Client: The target is an antitoxin from the Terrabacteria group: MIIKNYSYARQNLKALMTKVNDDSDMVTVTSTDDKNVVIMSESDYNSMMETLYLQQNPNNAEHLAQSIADLERGKTITKDIDV

The starting nanobody, numbered sequentially along the chain, is: QVQLQESGGGLVQAGGSLRLSCAASGSIEDFAILGWYRQAPGKQRELVAVIVLLSIEYADSVKGRFTISRDNAKNTVYLQMDSLRPEDTAVYYCNAYRLSGGRVNYWGQGTQVTVSS

Predicted structure:
Amino acid sequence: MIIKNYSYARQNLKALMTKVNDDSDMVTVTSTDDKNVVIMSESDYNSMMETLYLQQNPNNAEHLAQSIADLERGKTITKDIDV
Amino acid sequence: QVQLQESGGGLVQAGGSLRLSCAASGSIEDFAILGWYRQAPGKQRELVAVIVLLSIEYADSVKGRFTISRDNAKNTVYLQMDSLRPEDTAVYYCNAYRLSGGRVNYWGQGTQVTVSS
Repeated sequence: MIIKNYSYARQNLKALMTKVNDDSDMVTVTSTDDKNVVIMSESDYNSMMETLYLQQNPNNAEHLAQSIADLERGKTITKDIDV
Repeated sequence: QVQLQESGGGLVQAGGSLRLSCAASGSIEDFAILGWYRQAPGKQRELVAVIVLLSIEYADSVKGRFTISRDNAKNTVYLQMDSLRPEDTAVYYCNAYRLSGGRVNYWGQGTQVTVSS
């Protein structure tokens, strides 16, 4: 977690937006009135919220995890046999 | 690559307390989600407590009894469990989700908590 004050963020907002998008970093912007915010990319925010949703719904998360594992086992076994 | 190892489980009487620890093999400062889940025999895994960025959420069944916390210096997440009930009996799993370095979701191997009446 990167921490920057309000004045820095105001002067460097484009650079911070580029950094969180390119590096998947998170930036906490602090203020003197303790109204802090987090800057993150929109795609990382969506990924985080989707992950939280799937983990809170055990049927959906369990089914998806099993399907990915089954697919990967199928791919690995086929490759080993064909080689 | 980060490994998660839970500890602090065991057998305790109803009304008792336990503190679970989840030690990470690397920094937890960059994790967007840190949490505890549990699975009782014959049931699906369920959320217990989670830290999402700066916010904390609890399952309704544990609110007021359980407290999640983190110590970044020790790369450790804690679950303080008070006023334990037999229905809290489960394997407890630590979970961590990292955005940087390729959106990786880590799970520990679990620690057994058994609450006797």

Consultant: All the structures and effects here are model predictions, untested by experiment.

Client: What do A32L, S100D and N105P do to the nanobody?

Consultant: The mutant ranks far worse, with no reliable pose. In the starting design, A32 in CDR1 nestles against target M26 and M48, while in CDR3, S100 touches target S24 and N105 hydrogen-bonds to target Q55. Leucine may crowd its site and proline cannot make that bond, but the effects can't be separated.

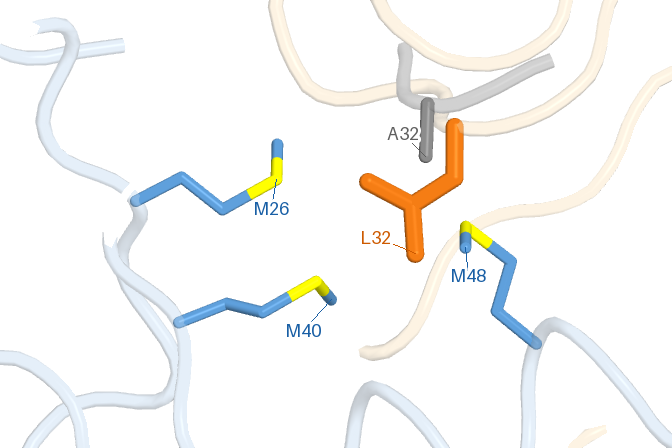
A32L near target M26, M40 and M48, with the old side chain gray, the new one orange and target residues blue. Throughout, dashed lines are the polar contacts of just the one model drawn; the text goes by what most predictions agree on, which may be fewer bonds.

Client: And Y97L with S100N?

Consultant: Predicted binding is essentially unchanged. In CDR3, leucine keeps Y97's packing against target M48 and T51 but loses its hydrogen bond to target S47, which binder R103 picks up. N100 still touches target S24. Nonpolar bulk at 97 may matter more than the hydroxyl.

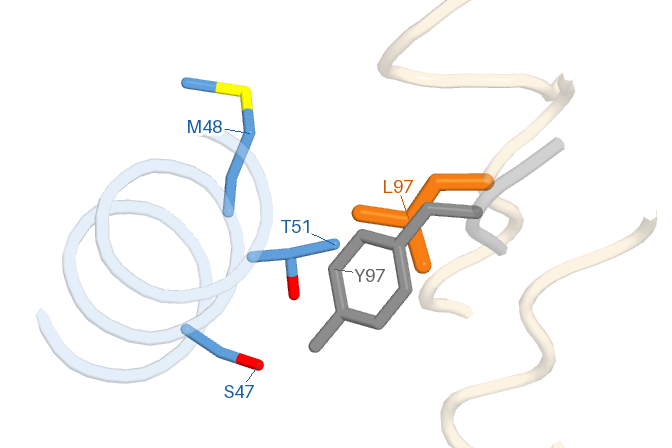
Y97L with target S47, M48 and T51.

Client: What about L99P, S100K and R103H?

Consultant: The modelled interaction gets stronger, making this the best design so far. K100 adds a salt bridge to target D25 and a hydrogen bond to the backbone of target D23, plausibly a good match for this acidic loop. P99 keeps contact with target D44 but leaves M26. H103 rests against target D44 and S47, giving up arginine's salt bridge to D44 and bonding to S43. The gain belongs to the three together.

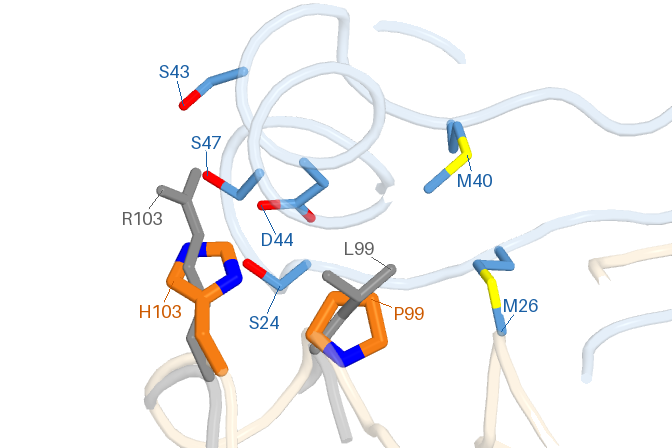
R103H and L99P with target S24, M26, M40, S43, D44 and S47.

Client: How do D30E and Y97N fare on that new background?

Consultant: They rank worse. E30 in CDR1 loses aspartate's hydrogen bond to the backbone of target M1. The small, polar N97 only grazes target T51, where tyrosine covered both T51 and M48.

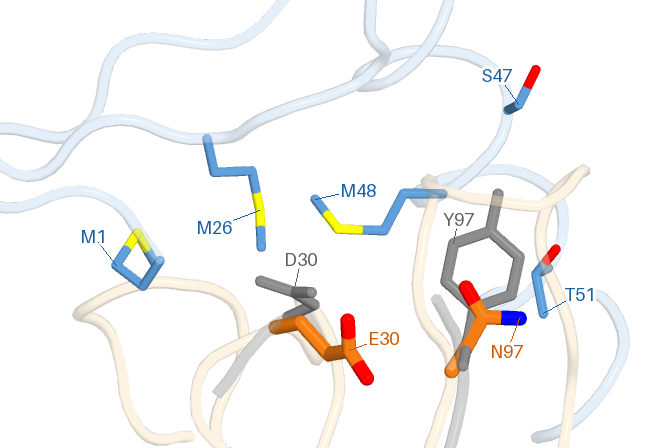
Y97N and D30E with target M1, M26, S47, M48 and T51.

Client: And Y97N paired with N105T?

Consultant: Predicted binding is reduced. The packing at 97 is lost again, and T105 fails to keep the hydrogen bond to target Q55. Y97N is a shared suspect, though both mutants also lose a hydrogen bond at their other mutated site.

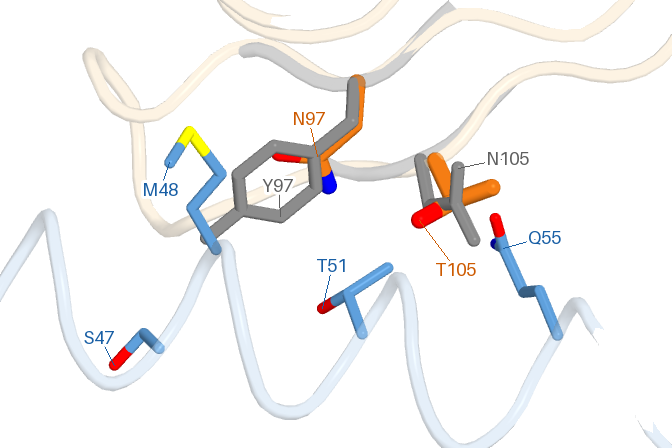
Y97N and N105T with target S47, M48, T51 and Q55.

Client: What happens with L54F and Y97R?

Consultant: This mutant is far less likely to bind, by the model, and has no dependable pose. L54 in CDR2 lies against target N36, V37 and V38, where a rigid ring may fit poorly. Arginine would also put a charge where Y97 covers target M48.

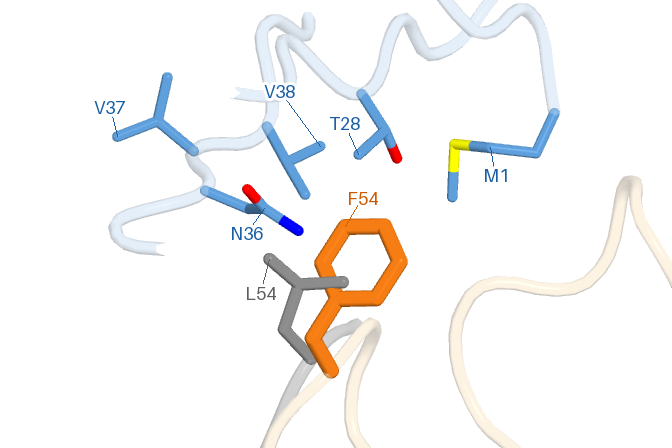
L54F, laid onto the earlier design's pose, with target M1, T28, N36, V37 and V38.

Client: How about F31M, P99Y and N105G?

Consultant: The combination is computed to be very unfavorable, and its placement is uncertain. F31 in CDR1 only brushes target M26, P99 meets target D44, and N105 bonds to target Q55. Glycine removes that bonding side chain, and losing proline may loosen CDR3.

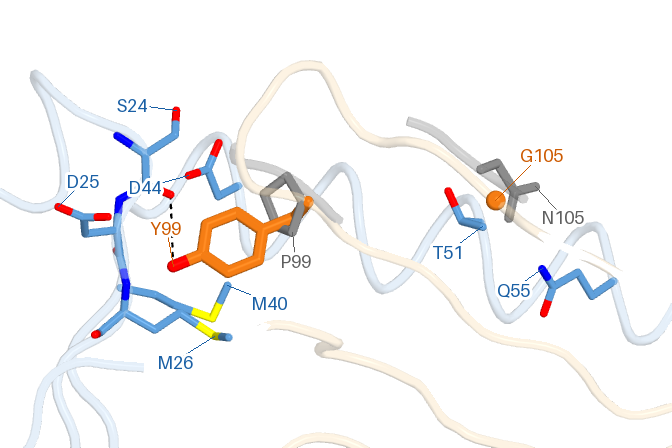
P99Y and N105G with target S24, D25, M26, M40, D44, T51 and Q55.

Client: What do D30L and L53W give?

Consultant: A far weaker modelled interaction, without a credible pose. Leucine cannot reproduce D30's hydrogen bond to target M1. L53 in CDR2 fits against target M40 and M48, where tryptophan may be too large.

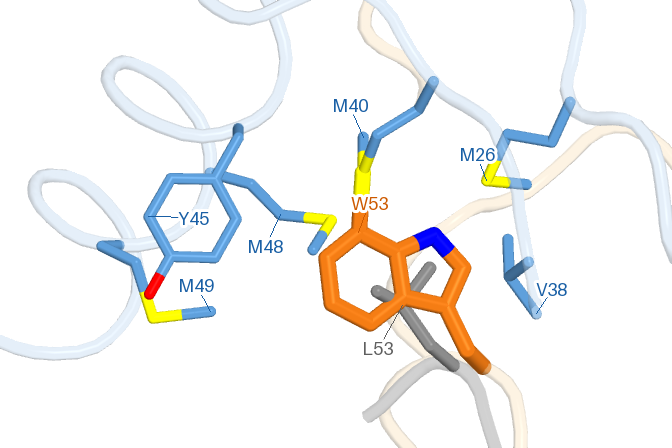
L53W with target M26, V38, M40, Y45, M48 and M49.

Client: And I33L with V104P?

Consultant: Predicted binding is improved, and this becomes the best design so far. In CDR1, L33 keeps isoleucine's contacts with target M48 and L52 and also reaches T51, so its branching may suit this helix better. Position 104 has no lasting target contact before or after, though proline could stiffen CDR3. Either mutation might be responsible.

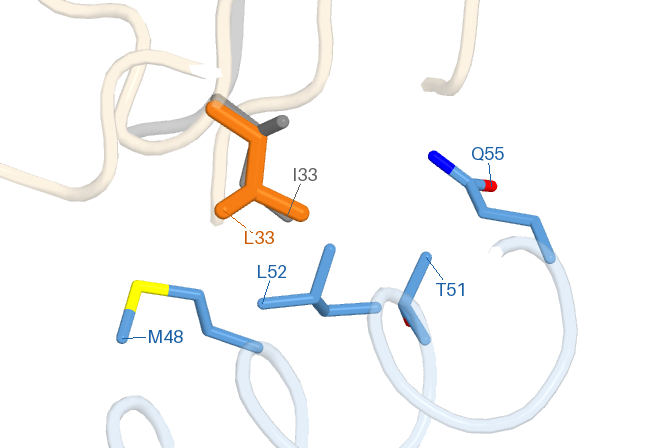
I33L with target M48, T51, L52 and Q55.

Client: From there, what do E29S and S55D do?

Consultant: The mutant ranks about the same and isn't kept. Binder position 29 only skims target M1 with either side chain, and binder position 55 stays without a steady contact. That peripheral placement probably explains the tolerance.

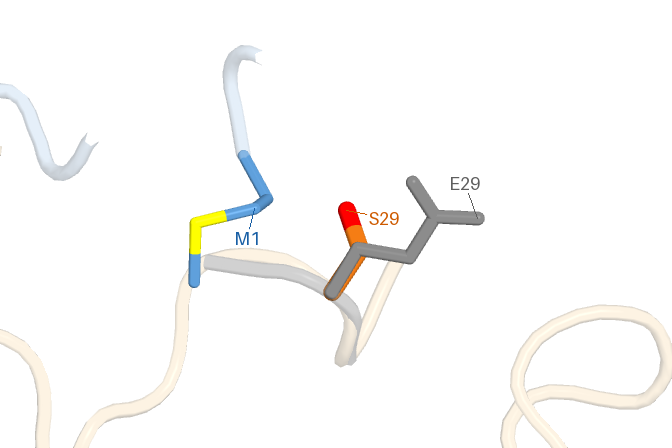
E29S beside target M1.

Client: What about F31Y, Y97F and P99K?

Consultant: Predicted binding is greatly reduced, and no trustworthy pose emerges. F31 was barely at the interface, and phenylalanine should be able to mimic Y97's packing on target M48 and T51. Replacing P99 beside target D44 might alter the loop, but the contacts don't settle the cause.

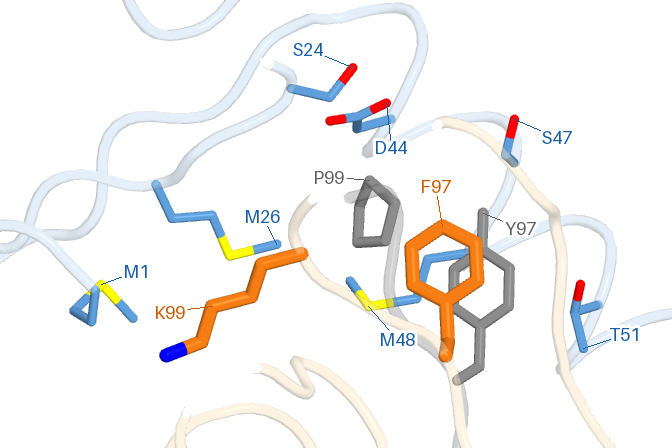
Y97F and P99K with target M1, S24, M26, D44, S47, M48 and T51.

Client: And D30N, L54Y and Y97R?

Consultant: These rank far worse, with no convincing pose. D30 by now only grazes target M1 and M26. As before, a ring replaces L54 against target N36 to V38 and a charge replaces Y97 against target M48. The pairing looks unsuitable, though either half could be the reason.

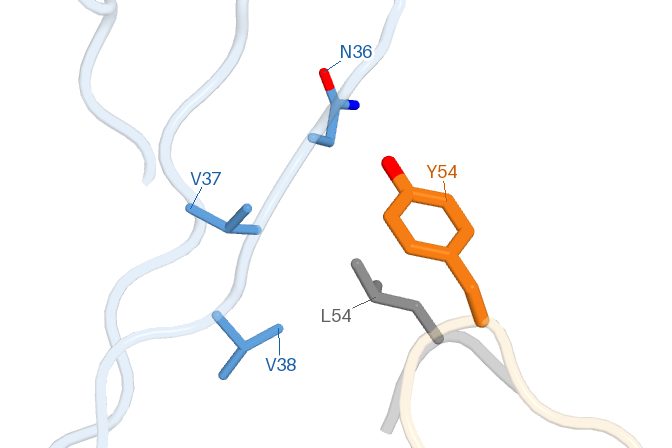
L54Y, laid onto the earlier design's pose, with target N36, V37 and V38.

Client: How do E57I, K100S and P104T compare?

Consultant: The modelled interaction gets weaker. S100 touches target S24 but loses lysine's salt bridge to D25 and hydrogen bond to D23, the likeliest cost. Position 57 in CDR2 stays marginal to target L52 and Q56, and T104, like proline, makes no sustained contact.

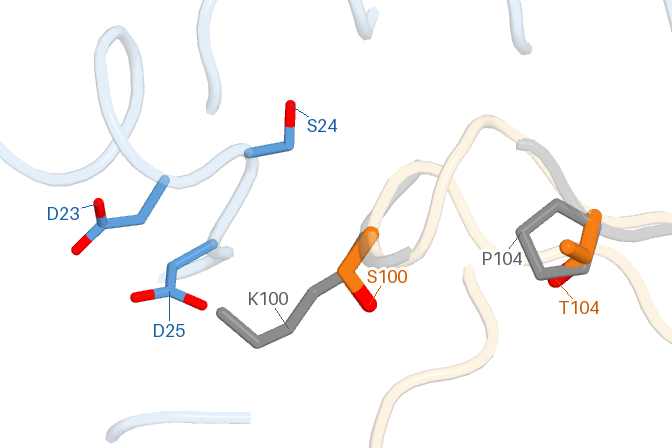
K100S and P104T with target D23, S24 and D25.

Client: What comes of V50Y with K100T?

Consultant: The pair is computed to be strongly unfavorable. In CDR2, Y50 keeps valine's contact with target L52 and adds a hydrogen bond to Q55, but binder V52 loses target M48. T100 gives up the bonds to target D23 and D25. The new bond apparently doesn't offset those losses.

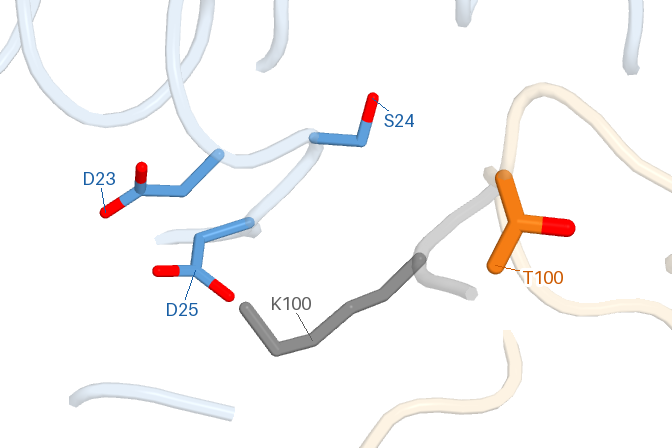
K100T with target D23, S24 and D25.

Client: And E57I, P99L and K100S?

Consultant: The mutant is much less likely to bind, by the model. L99 regains target M26 and S100 makes a backbone hydrogen bond with target S24, but lysine's bonds are gone and I57 remains marginal. The drop exceeds that of the other mutant with E57I and K100S, hinting that proline helps at 99, although they also differ at 104.

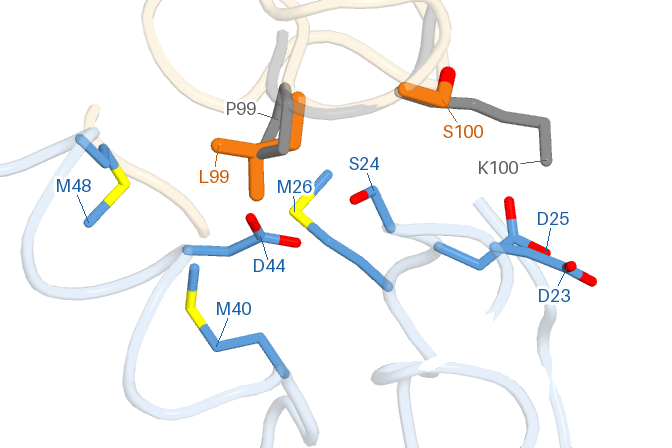
P99L and K100S with target D23, S24, D25, M26, M40, D44 and M48.

Client: What about D30T, A32G and L33V?

Consultant: Predicted binding falls sharply. T30 is as peripheral as aspartate was. G32 loses most of alanine's contact with target M26 and M48, and V33 keeps target M48 but loses T51 and L52. Shrinking both side chains probably leaves the hydrophobic center underfilled, and neighboring CDR2 contacts shift too.

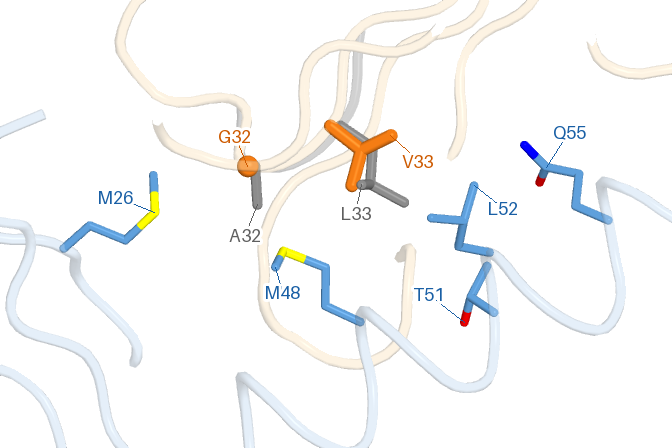
L33V and A32G with target M26, M48, T51, L52 and Q55.

Client: Which design is best overall?

Consultant: The one carrying I33L, L99P, S100K, R103H and V104P. It ranks far better than the start and has a confidently predicted interface: QVQLQESGGGLVQAGGSLRLSCAASGSIEDFALLGWYRQAPGKQRELVAVIVLLSIEYADSVKGRFTISRDNAKNTVYLQMDSLRPEDTAVYYCNAYRPKGGHPNYWGQGTQVTVSS

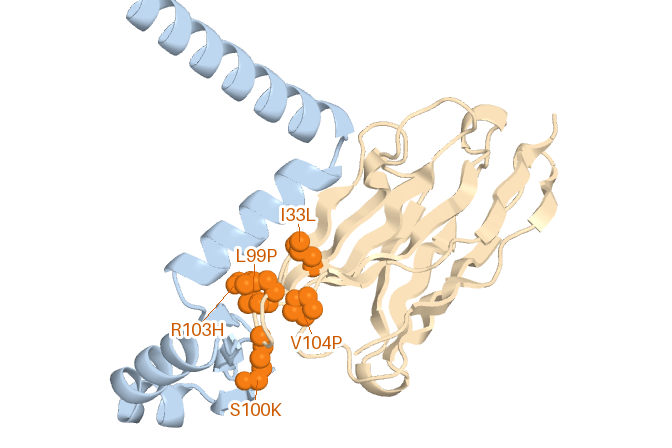
The final complex, with the target pale blue, the binder pale orange and side chains that differ from the start as orange spheres.

Client: So what does this target want from a binder?

Consultant: The predictions favor close nonpolar packing around target M48, T51 and L52. On the binder, that means a small alanine at 32, leucine at 33, valines at 50 and 52, and tyrosine, or possibly leucine, at 97. Binder L53 and L54 extend the patch toward target V37, V38 and M40.

Around it, they favor lysine at 100 for target D23 and D25, and hydrogen bonds from binder Y37, N95 and N105 to target Q55, which binder W107 also touches. Prolines at 99 and 104 may help shape CDR3, while binder positions 29 and 55 look tolerant.

They disfavor mutants with aromatic rings at 50, 53 or 54, asparagine or arginine at 97, smaller residues at 32 and 33, or replacements for K100 or N105. Since every mutant combines several mutations, these preferences for individual positions remain inferences.